# Greasy Strands and Acidic Edges: An Antibody Fv Against a RelE Toxin

## The chemical problem of the site

The target is the addiction module toxin RelE from Weissella; toxins of this family typically halt translation by cutting messenger RNA. The site addressed here sets two demands side by side. Its strands and C-terminal tail offer greasy side chains, among them Trp8, Met67, Ile79, Ile97 and Phe99, while acidic residues (Asp70, Glu71, Glu77, Asp87) line the same surface. A loop from Pro44 to Thr51 adds small residues and exposed backbone. A binder must therefore bury hydrophobic surface without leaving charges or backbone polar groups unsatisfied.

The binder is an antibody Fv, with VH and VL each numbered sequentially from its own first residue. Everything reported here is computed: a structure prediction model's interface score, not a laboratory assay, decides whether a change counts as better or worse. Each step is compared with the incumbent, the best design so far.

Target sequence: MTNSGLAWLKEAVSDYKKLDGSQKVQVDKGLEKIKNDPYNAGKPLAGNLITLREIKMKRLGLRIIFMPTDEGPIVAEIIVIGKRSDDLAFKQAARRINF

Starting design: VH: QVQLQESGPGLVKPSETLSLTCTVSGGSISSSGYYWGWIRQPPGKGLEWIGSIAQRDITQYNPSLKSRVTISVDTSKNQFSLKMNSMTAADTAVYYCARGGLPAGLVTTNGGGKLSSYWGQGTLVTVSS VL: QSALTQPPSVSGAPGQRVAISCTGSSANIGGIGNVHWYQQLPRTAPKLLIYGNDKRPSGVPDRFSGSQSGTSASLVITGLQPEDEADYFCQSIDLSEKSDVFGTGTKVTVL

This is the structural model for those sequences.
């Protein structure tokens, strides 16, 4: 039995549902890294976004933006799964949360 | 309510190391979602971000100061600290500690709660012979 | 490292409207950088006045408003009051410098 360890913003669920099967396989590997070690998965964002992290999937041109947490069974909150280029994923994150 | 208070010497000699501590009360420095920062303000001038620390000792520093700045956390004392080497007269300023960021539970609050912005009262540090 | 540019001072009589500009670049305000505004009363620490470009924390009067367009942001104070005499700073994230940046500051004088 495996519980999730992730909480999802509604928009991040929608981002995931838009992925094709090949993309889901690779994103799922990134999500497993986040579940296993959220504070070491990916890299922290800059400046006042230092509490957020990103995992880049360079071959797919995607990234996952998330926030690690120590709040009970949830270990991270998924904010965006989006395109890596043009800072679009970062803009989406800033629109979805009160940063 | 969270309160932050700076402590440390008000006078530092040139070339010596500044050491300041920020004591956090009314909240835990270990709470996820927040970052803890140092900002300074030379008399009559603007604000300059020095650096920030988040959980698991994740740090970022102002690139112009990075070579001489260290920020650290002591969770047992609910404190975080600034060390700045090689002080000069140009470093004379009021030094503030602050908490920023959003608490965990972004999903429950549909994108986060109120943005955190808590500042200490500031402490004047003068660099003088 | 670049600061966000603000006018050094603005002034108005009680009841008037003043506006403070904050000019950045595509690396900060024009990119992903939401703009936050701080009020600093004399001899006090800065206090958050506006966050996320246009949101007011609880306790901030609705005569304070913020907006962002392109690479610039604006703080507007309507119905200017004597207690609004203070320094005002904008802040944003700068991706190219991977840092927080503050504006140069604006002193508001109430005549």
């Amino acid at each position: 039995m495996t519980n999730s360890g992730l909480a999802w913003l509604k928009e991040a669920v929608s981002d995931y549902k838009k992925l094709d099967g090949s993309q889901k396989v690779q994103v799922d590997k990134g999500l497993e890294k986040i579940k296993n070690d959220p504070y070491n998965a990916g890299k922290p964002l800059a400046g006042n976004l230092i509490t957020l992290r990103e995992i880049k999937m360079k071959r797919l041109g995607l990234r996952i933006i998330f926030m690690p947490t120590d709040e009970g069974p949830i270990v991270a909150e998924i904010i965006v799964i989006g395109k890596r280029s043009d800072d679009l994923a970062f803009k989406q994150a800033a629109r979805r949360i009160n940063f | 309510q969270v309160q932050l208070q700076e402590s440390g010497p008000g006078l530092v000699k040139p070339s010596e190391t500044l050491s300041l501590t920020c004591t956090v009360s009314g909240g835990s420095i270990s709470s996820s979602g927040y970052y803890w920062g140092w900002i300074r303000q030379p008399p009559g001038k603007g604000l300059e971000w020095i650096g920030s620390i988040a959980q698991r000792d994740i740090t970022q520093y102002n690139p112009s100061l990075k070579s001489r700045v260290t920020i650290s956390v002591d969770t047992s004392k609910n404190q975080f600290s600034l060390k700045m080497n090689s002080m000069t007269a140009a470093d004379t300023a009021v030094y503030y500690c602050a908490r920023g960021g959003l608490p965990a539970g972004l999903v429950t609050t549909n994108g986060g709660g109120k943005l955190s912005s808590y500042w200490g009262q500031g402490t004047l540090v003068t660099v003088s012979s | 490292q670049s600061a966000l540019t603000q006018p050094p001072s603005v002034s108005g009589a009680p009841g008037q409207r003043v506006a403070i500009s904050c000019t950045g670049s595509s690396a900060n305000i024009g990119g992903i950088g939401n703009v936050h505004w701080y009020q600093q009363l004399p001899r006090t620490a800065p206090k958050l006045l506006i966050y996320g470009n246009d949101k007011r924390p609880s306790g901030v009067p609705d005569r304070f408003s913020g907006s962002q367009s392109g690479t610039s942001a604006s703080l507007v104070i309507t119905g200017l009051q004597p207690e609004d005499e203070a320094d005002y700073f904008c802040q944003s994230i700068d991706l190219s410098e991977k840092s927080d940046v503050f504006g140069t500051g604006t002193k508001v004088t109430v005549l």

## CDR-H2 and CDR-H3 against the loop and the strands

The first step combines two VH substitutions, Gln60Asn in CDR-H2 and Leu115Pro in CDR-H3. Gln60 lies on target Ala46 and Ile50, and its side chain hydrogen-bonds to the backbone of Leu45 and Gly47. Leu115 packs against Phe99. The pair is predicted to bind more tightly and becomes the incumbent. Asn60 keeps the Gly47 bond and both packing contacts but gives up Leu45, while Pro115 stays on Phe99. Perhaps the shorter amide holds the essential bond with less flexibility to lose.

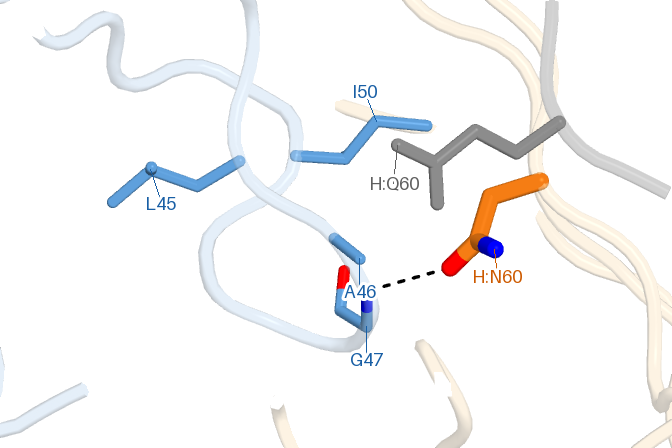
VH Gln60Asn, with the old side chain in gray, the new one in orange and target residues Leu45, Ala46, Gly47 and Ile50 in blue. These views use one predicted model apiece and draw its polar contacts as dashes; a bond that most other predictions lack is treated as absent in the text.

The second step changes VH Leu102Ile and Ala104Gln, both in CDR-H3. Leu102 packs on Phe99, and the small Ala104 rests on Glu71. Predicted affinity falls sharply, and the incumbent stays. Ile102 touches both Ile97 and Phe99, and Gln104 gains a hydrogen bond to Thr69, yet VH Ser32 loses its own bond to Thr69. The contacts alone do not explain so large a drop; the added bulk at position 104 may be hard to accommodate.

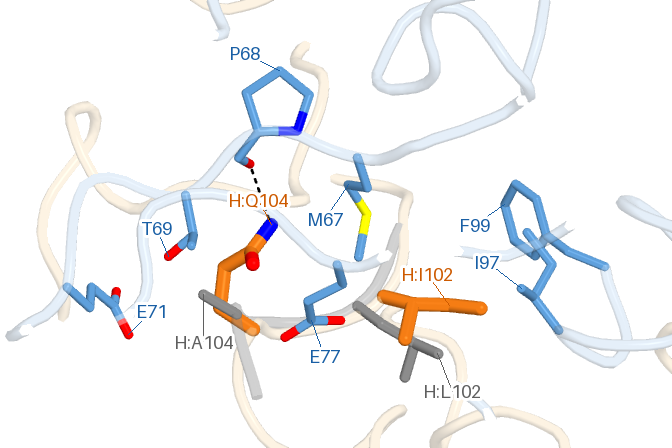
VH Leu102Ile and Ala104Gln, drawn with target residues including Thr69, Glu71, Ile97 and Phe99.

The third step joins VH Val107Leu in CDR-H3 to VL Ile93Leu in CDR-L3. Val107 packs on Leu9; Ile93 sits over Ala46, Gly47 and Leu49. The double substitution outperforms the incumbent in silico and replaces it. Leu107 now reaches Met67, Glu77, Ile79 and Ile97, whereas Leu93 keeps only Leu49. The likely gain is at position 107, where a longer hydrophobic side chain covers more greasy surface, though the two changes are not separated.

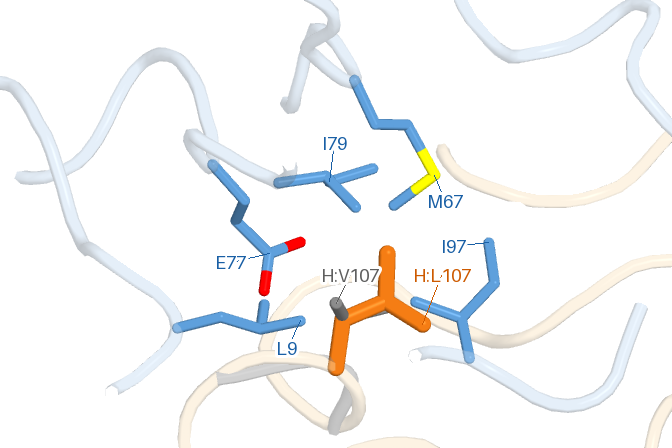
VH Val107Leu, drawn with target residues Leu9, Met67, Glu77, Ile79 and Ile97.

## CDR-H1, CDR-H2 and the CDR-H3 glycines

Next come VH Tyr34Asp in CDR-H1 and Thr59His in CDR-H2. Both old residues are peripheral: Tyr34 grazes Thr51, and Thr59 grazes Ile50. This step is predicted to weaken binding greatly, so the incumbent is retained. Asp34 and His59 make the same faint contacts as before, but Ser32 loses its hold on Asp70 and Tyr35 its packing on Thr51. The direct contacts do not account for the result; exchanging an aromatic ring for a charge may disturb the loop around it.

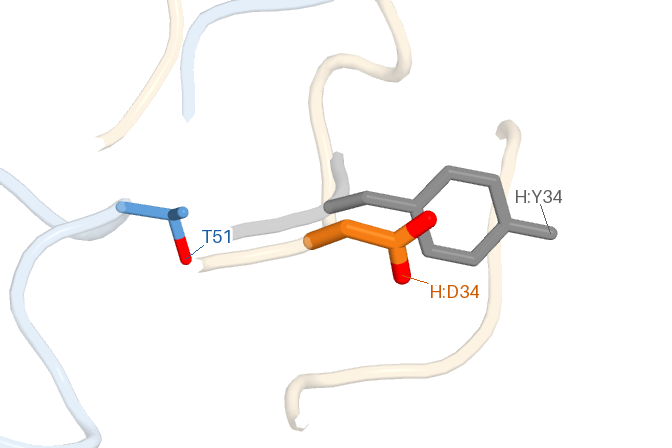
VH Tyr34Asp, drawn with target residue Thr51.

The fifth step places VH Gly105Glu and Gly111Pro in CDR-H3. The backbone of Gly105 hydrogen-bonds to Glu77, while Gly111 lies lightly against Arg96 and Asn98. The modified design binds far more weakly by prediction and is set aside. Glu105 loses the Glu77 bond and only brushes Glu71, and Pro111 has no lasting contact with the target. A negative side chain among acidic target residues is plausibly repelled, although the proline may contribute as well.

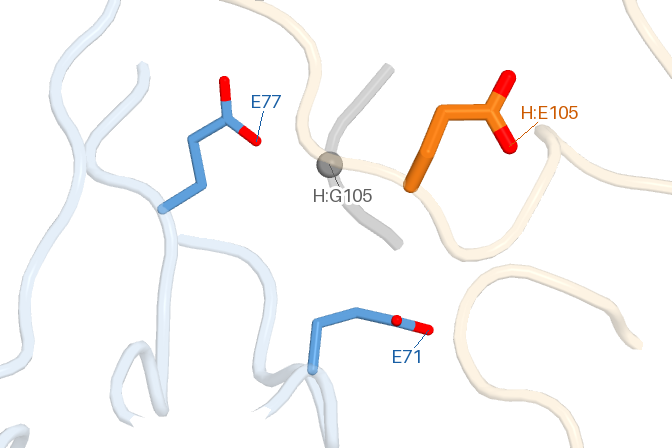
VH Gly105Glu, drawn with target residues Glu71 and Glu77.

In the sixth step, VH Asn60Gly accompanies Gly111Phe. Asn60 packs on Ala46 and bonds through its side chain to the backbone of Gly47; Gly111 still makes only light contact. Together they are expected to reduce affinity by a wide margin, and the incumbent stands. Gly60 merely skims Ile50, and Phe111 finds no stable partner on the target. Glycine has no side chain with which to replace the lost hydrogen bond, a probable part of the cost.

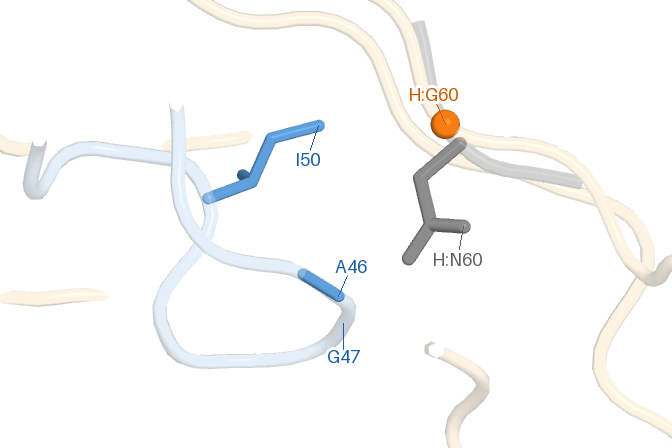
VH Asn60Gly, drawn with target residues Ala46, Gly47 and Ile50.

## The acidic edge around Asp70 and Glu71

The seventh step introduces VH Ser32Arg and Gly33Glu in CDR-H1. The side chain of Ser32 hydrogen-bonds to Thr69 and to the backbone of Asp70, and Gly33 lightly meets Thr51 and Met67. The result underperforms the incumbent in silico and is not adopted. Arg32 forms a salt bridge with Asp70 and packs on Tyr39, but VH Arg56 loses exactly those two interactions. One arginine seems to displace another, which would leave little net gain in charge pairing.

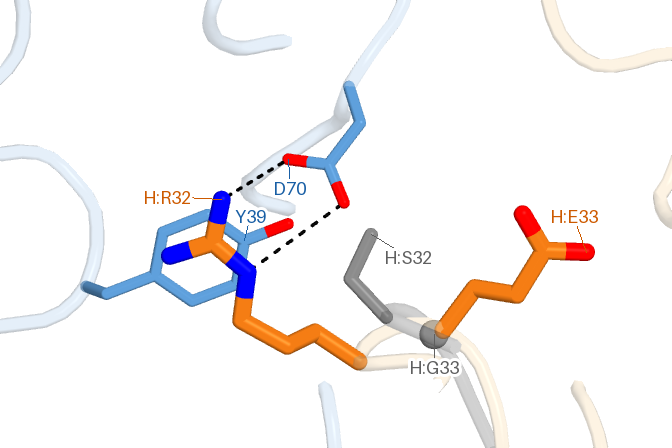
VH Ser32Arg and Gly33Glu, with the old binder laid onto the new pose and target residues Tyr39 and Asp70 drawn.

The eighth step combines VH Ala104Arg with VL His36Gln in CDR-L1. Ala104 packs on Glu71; His36 hydrogen-bonds to Asn48 and packs on Phe99. The pair is predicted to bind more weakly, leaving the incumbent in place. Arg104 does form a salt bridge with Glu71, but Gln36 barely meets Asn48 and Phe99. The new ion pair may not repay the lost aromatic contact, though the step cannot apportion the blame.

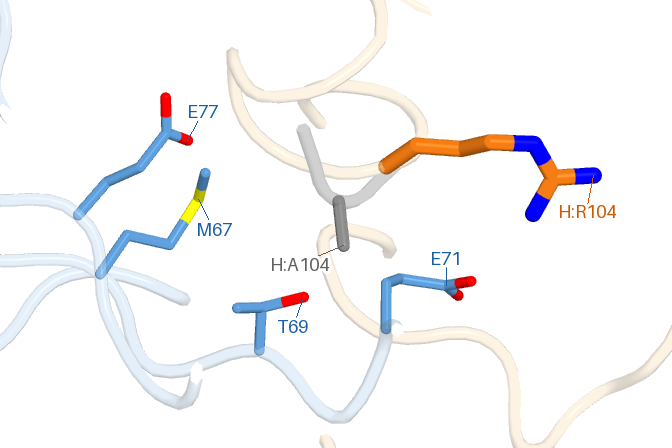
VH Ala104Arg, drawn with target residues Met67, Thr69, Glu71 and Glu77.

## From the VH tyrosine to the VL rim

The ninth step alters VH Tyr35Leu in CDR-H1 and Gly113Ser in CDR-H3. Tyr35 packs on Asn48, Ile50 and Thr51, and Gly113 slightly touches Ile97 and Asn98. Predicted affinity falls heavily, so neither substitution is kept. Leu35 covers the same three residues, while Ser113 makes no lasting contact; nearby, Ala54 comes off Ile50 and Asn60 off Ala46. Leucine lacks tyrosine's aromatic ring and hydroxyl, which may matter here even though the list of neighbors is unchanged.

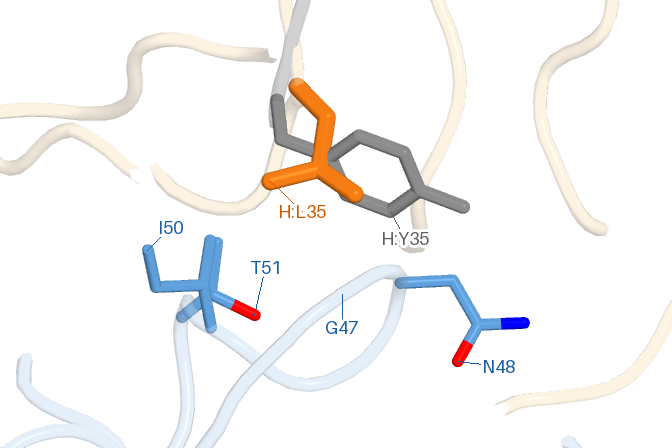
VH Tyr35Leu, drawn with target residues Gly47, Asn48, Ile50 and Thr51.

The tenth step turns to VL, with Gly31Val in CDR-L1 and Leu95Pro in CDR-L3. Gly31 scarcely meets Lys91, and Leu95 packs on Asp87. This version is predicted to bind much more weakly, and the incumbent remains. Val31 now packs on Asp87 and Pro95 on Phe90, so the direct contacts give no clear reason for the loss. Both substitutions stiffen the backbone, which might prevent the loops from settling.

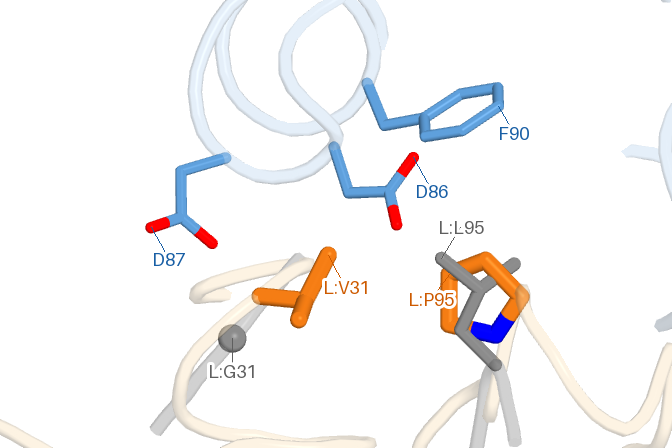
VL Gly31Val and Leu95Pro, drawn with target residues Asp86, Asp87 and Phe90.

The eleventh step tests VH Asn60Phe with Ala104Lys. Asn60 supplies its side-chain bond to the Gly47 backbone and packs on Ala46; Ala104 rests on Glu71. The combination is expected to reduce affinity strongly and is dropped. Phe60 packs broadly on Leu45, Ala46 and Ile50, Lys104 only grazes Glu71, and VH Thr108 loses Ala7 and Trp8. Phenylalanine adds greasy contact but cannot make the hydrogen bond that asparagine provides.

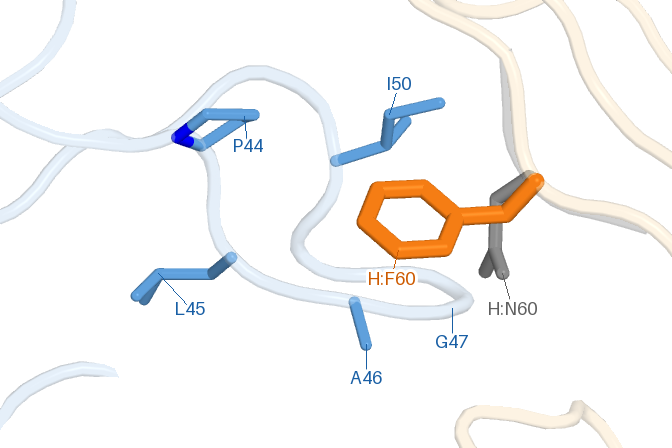
VH Asn60Phe, drawn with target residues Pro44, Leu45, Ala46, Gly47 and Ile50.

## CDR-L1, CDR-L3 and the tip of CDR-H3

The twelfth step pairs VH Leu106Lys in CDR-H3 with VL Ile32Val in CDR-L1. Leu106 just reaches Glu77, and Ile32 packs on Phe90 and Lys91. The pair is predicted to strengthen binding and becomes the new incumbent. Lys106 stays at the margin of Glu77, Val32 keeps Phe90 but leaves Lys91, and VL Asn34 gains a hydrogen bond to Asn48 while losing bonds to Ala94 and Arg95. A positive charge near Glu77 may help at longer range, though no salt bridge appears.

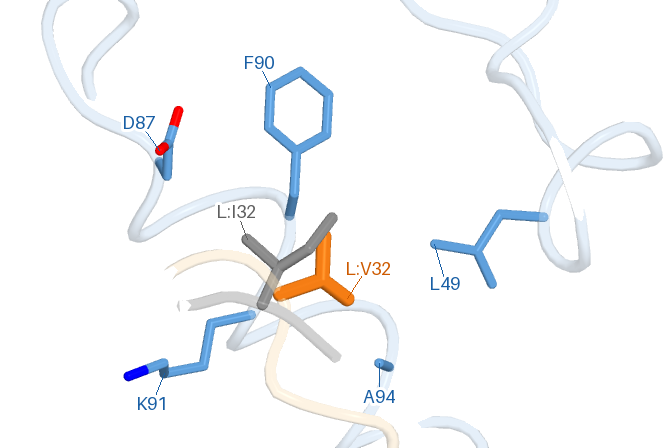
VL Ile32Val, drawn with target residues Leu49, Asp87, Phe90, Lys91 and Ala94.

The thirteenth step makes two VL substitutions in CDR-L3, Leu95Asn and Asp100Ala. Leu95 packs on Asp87 and Phe90; Asp100 packs on Gly47 and Asn48, with its side chain bonded to the Asn48 backbone. Predicted affinity is essentially unchanged, so the incumbent is kept. Asn95 hydrogen-bonds to Asp87, while Ala100 retains only faint contacts. The hydrogen bond gained at one position may offset the one lost at the other.

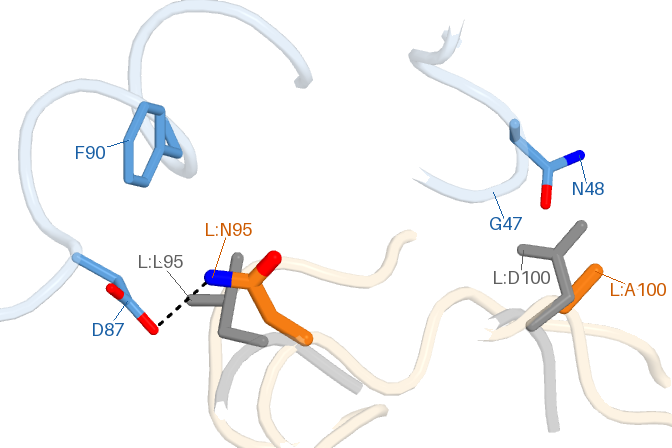
VL Leu95Asn and Asp100Ala, drawn with target residues Gly47, Asn48, Asp87 and Phe90.

## CDR-H2 and the hydrophobic anchors

The fourteenth step brings VH Arg56Leu in CDR-H2 and Pro103Val in CDR-H3. Arg56 packs on Tyr39 and forms a salt bridge with Asp70; Pro103 touches Met67 only lightly. The new design underperforms the incumbent badly in silico and goes no further. Leu56 has no steady contact at all, and Val103 brushes Glu71. An uncharged leucine cannot pair with Asp70, a likely source of much of the loss.

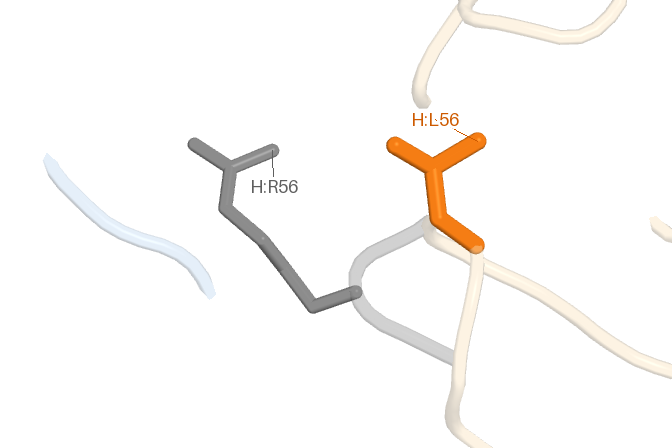
VH Arg56Leu, with the old binder laid onto the new pose; no target residue is close enough to be drawn.

The fifteenth step combines VH Gly101Ala in CDR-H3 with a second trial of VL Leu95Pro. Gly101 skims Phe99, and Leu95 packs on Asp87 and Phe90. Binding is predicted to weaken severely, and the incumbent holds. The model does not place either new residue reliably against the target, so there are no contacts from which to argue a cause.

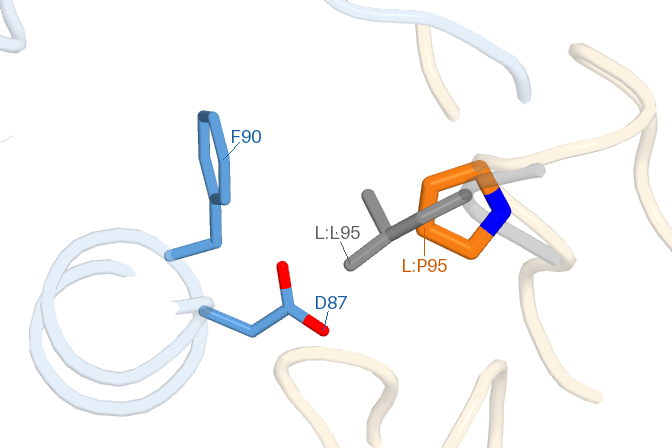
VL Leu95Pro, with the variant laid onto the earlier design's pose and target residues Asp87 and Phe90 drawn.

In the sixteenth step, VH Arg56Asn joins VL Leu93Phe. Arg56 offers its Tyr39 packing and Asp70 salt bridge, and Leu93 packs on Ala46 and Leu49. The pair is expected to reduce affinity greatly; the incumbent is unchanged. Asn56 still packs on Tyr39 but has no charge to pair with Asp70. Phe93 covers Ala46, Gly47 and Leu49, while VH Leu102 loses Ile97 and Pro115 loses Phe99. The missing salt bridge is a plausible cause, with the larger ring a possible second.

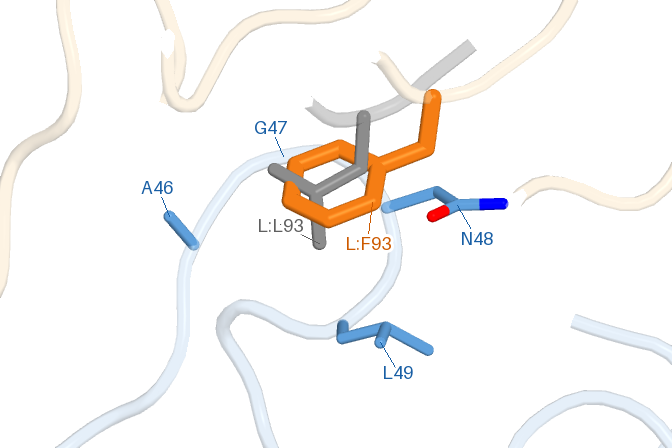
VL Leu93Phe, drawn with target residues Ala46, Gly47, Asn48 and Leu49.

The seventeenth step sets VH Thr59Phe beside Leu107Asn. Thr59 only grazes Ile50, whereas Leu107 packs on Met67, Glu77, Ile79 and Ile97. Predicted affinity falls, and the substitutions are not carried forward. Phe59 adds no firm contact. Asn107 gains a side-chain hydrogen bond to Glu77 but abandons Met67 and Ile79, suggesting that a polar group is poor payment for buried hydrophobic surface.

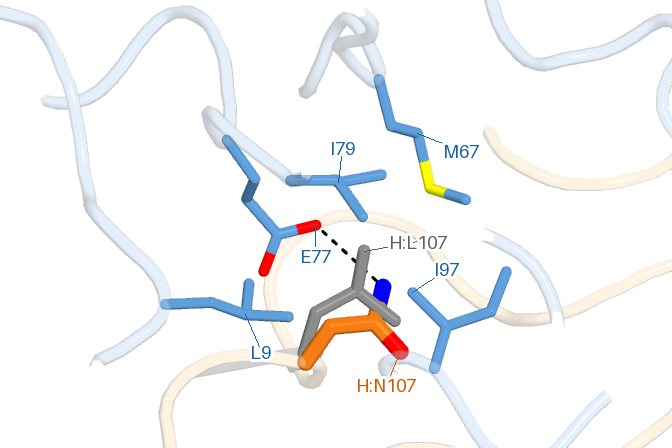
VH Leu107Asn, drawn with target residues Leu9, Met67, Glu77, Ile79 and Ile97.

The eighteenth step couples VH Asn60His with VL Leu93Ile, which restores the starting residue at position 93. Asn60 packs on Ala46 and Ile50 and bonds to the Gly47 backbone; Leu93 packs on Ala46 and Leu49. The pair is predicted to bind far more weakly, so the incumbent again survives. His60 keeps its packing but loses the Gly47 bond, and Ile93 shifts to Asn48 and Leu49. The lost hydrogen bond probably contributes, although the change in VL cannot be excluded.

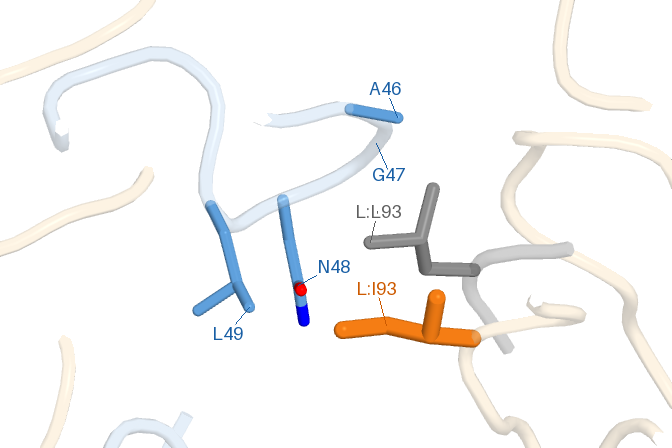
VL Leu93Ile, drawn with target residues Ala46, Gly47, Asn48 and Leu49.

## The assembled interface

The best design overall is the one formed at the twelfth step. It carries VH Gln60Asn, Leu106Lys, Val107Leu and Leu115Pro, with VL Ile32Val and Ile93Leu, and it is predicted to bind far more tightly than the starting design.

Final design: VH: QVQLQESGPGLVKPSETLSLTCTVSGGSISSSGYYWGWIRQPPGKGLEWIGSIAQRDITNYNPSLKSRVTISVDTSKNQFSLKMNSMTAADTAVYYCARGGLPAGKLTTNGGGKPSSYWGQGTLVTVSS VL: QSALTQPPSVSGAPGQRVAISCTGSSANIGGVGNVHWYQQLPRTAPKLLIYGNDKRPSGVPDRFSGSQSGTSASLVITGLQPEDEADYFCQSLDLSEKSDVFGTGTKVTVL

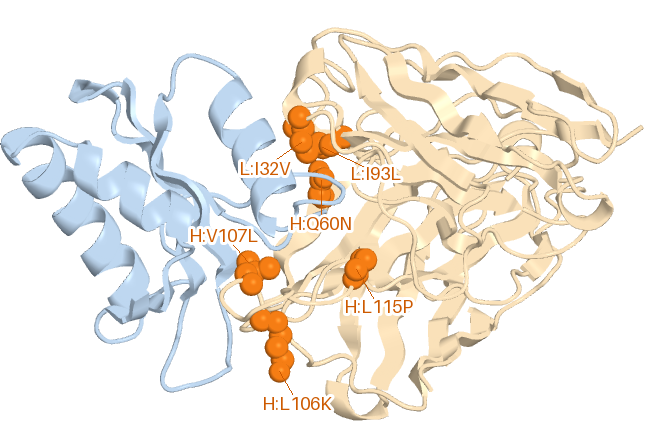
The whole final complex, with the target in pale blue, the binder in pale orange and the side chains that differ from the start as orange spheres.

## What this target wants from a binder

The predictions favor a hydrophobic anchor in the center, held in place by a few specific polar contacts. At VH position 107, leucine suits the greasy surface of Met67, Ile79 and Ile97; the shorter valine and the polar asparagine both belong to weaker designs. At VH 60, a side chain able to hydrogen-bond to the Gly47 backbone appears valuable: glycine, phenylalanine and histidine all lose that bond, and all fare much worse. At VH 56, arginine is favored for its salt bridge with Asp70, which neither leucine nor asparagine can form. VH Tyr35 also looks worth keeping against Asn48, Ile50 and Thr51, on the evidence of one paired step.

Around the edge, the predictions favor restraint. Glutamine, arginine and lysine at VH 104 all accompany losses, so a small residue seems safer there, even beside Glu71. The CDR-H3 glycines are best left alone, especially Gly105, where glutamate would face an acidic surface. In VL, leucine at position 93 is preferred over the isoleucine and phenylalanine tried there. Position 95 appears to tolerate leucine or asparagine, but proline is best avoided.

Every step changes two residues at once, so these lessons describe patterns across pairs, not the isolated effect of any one substitution.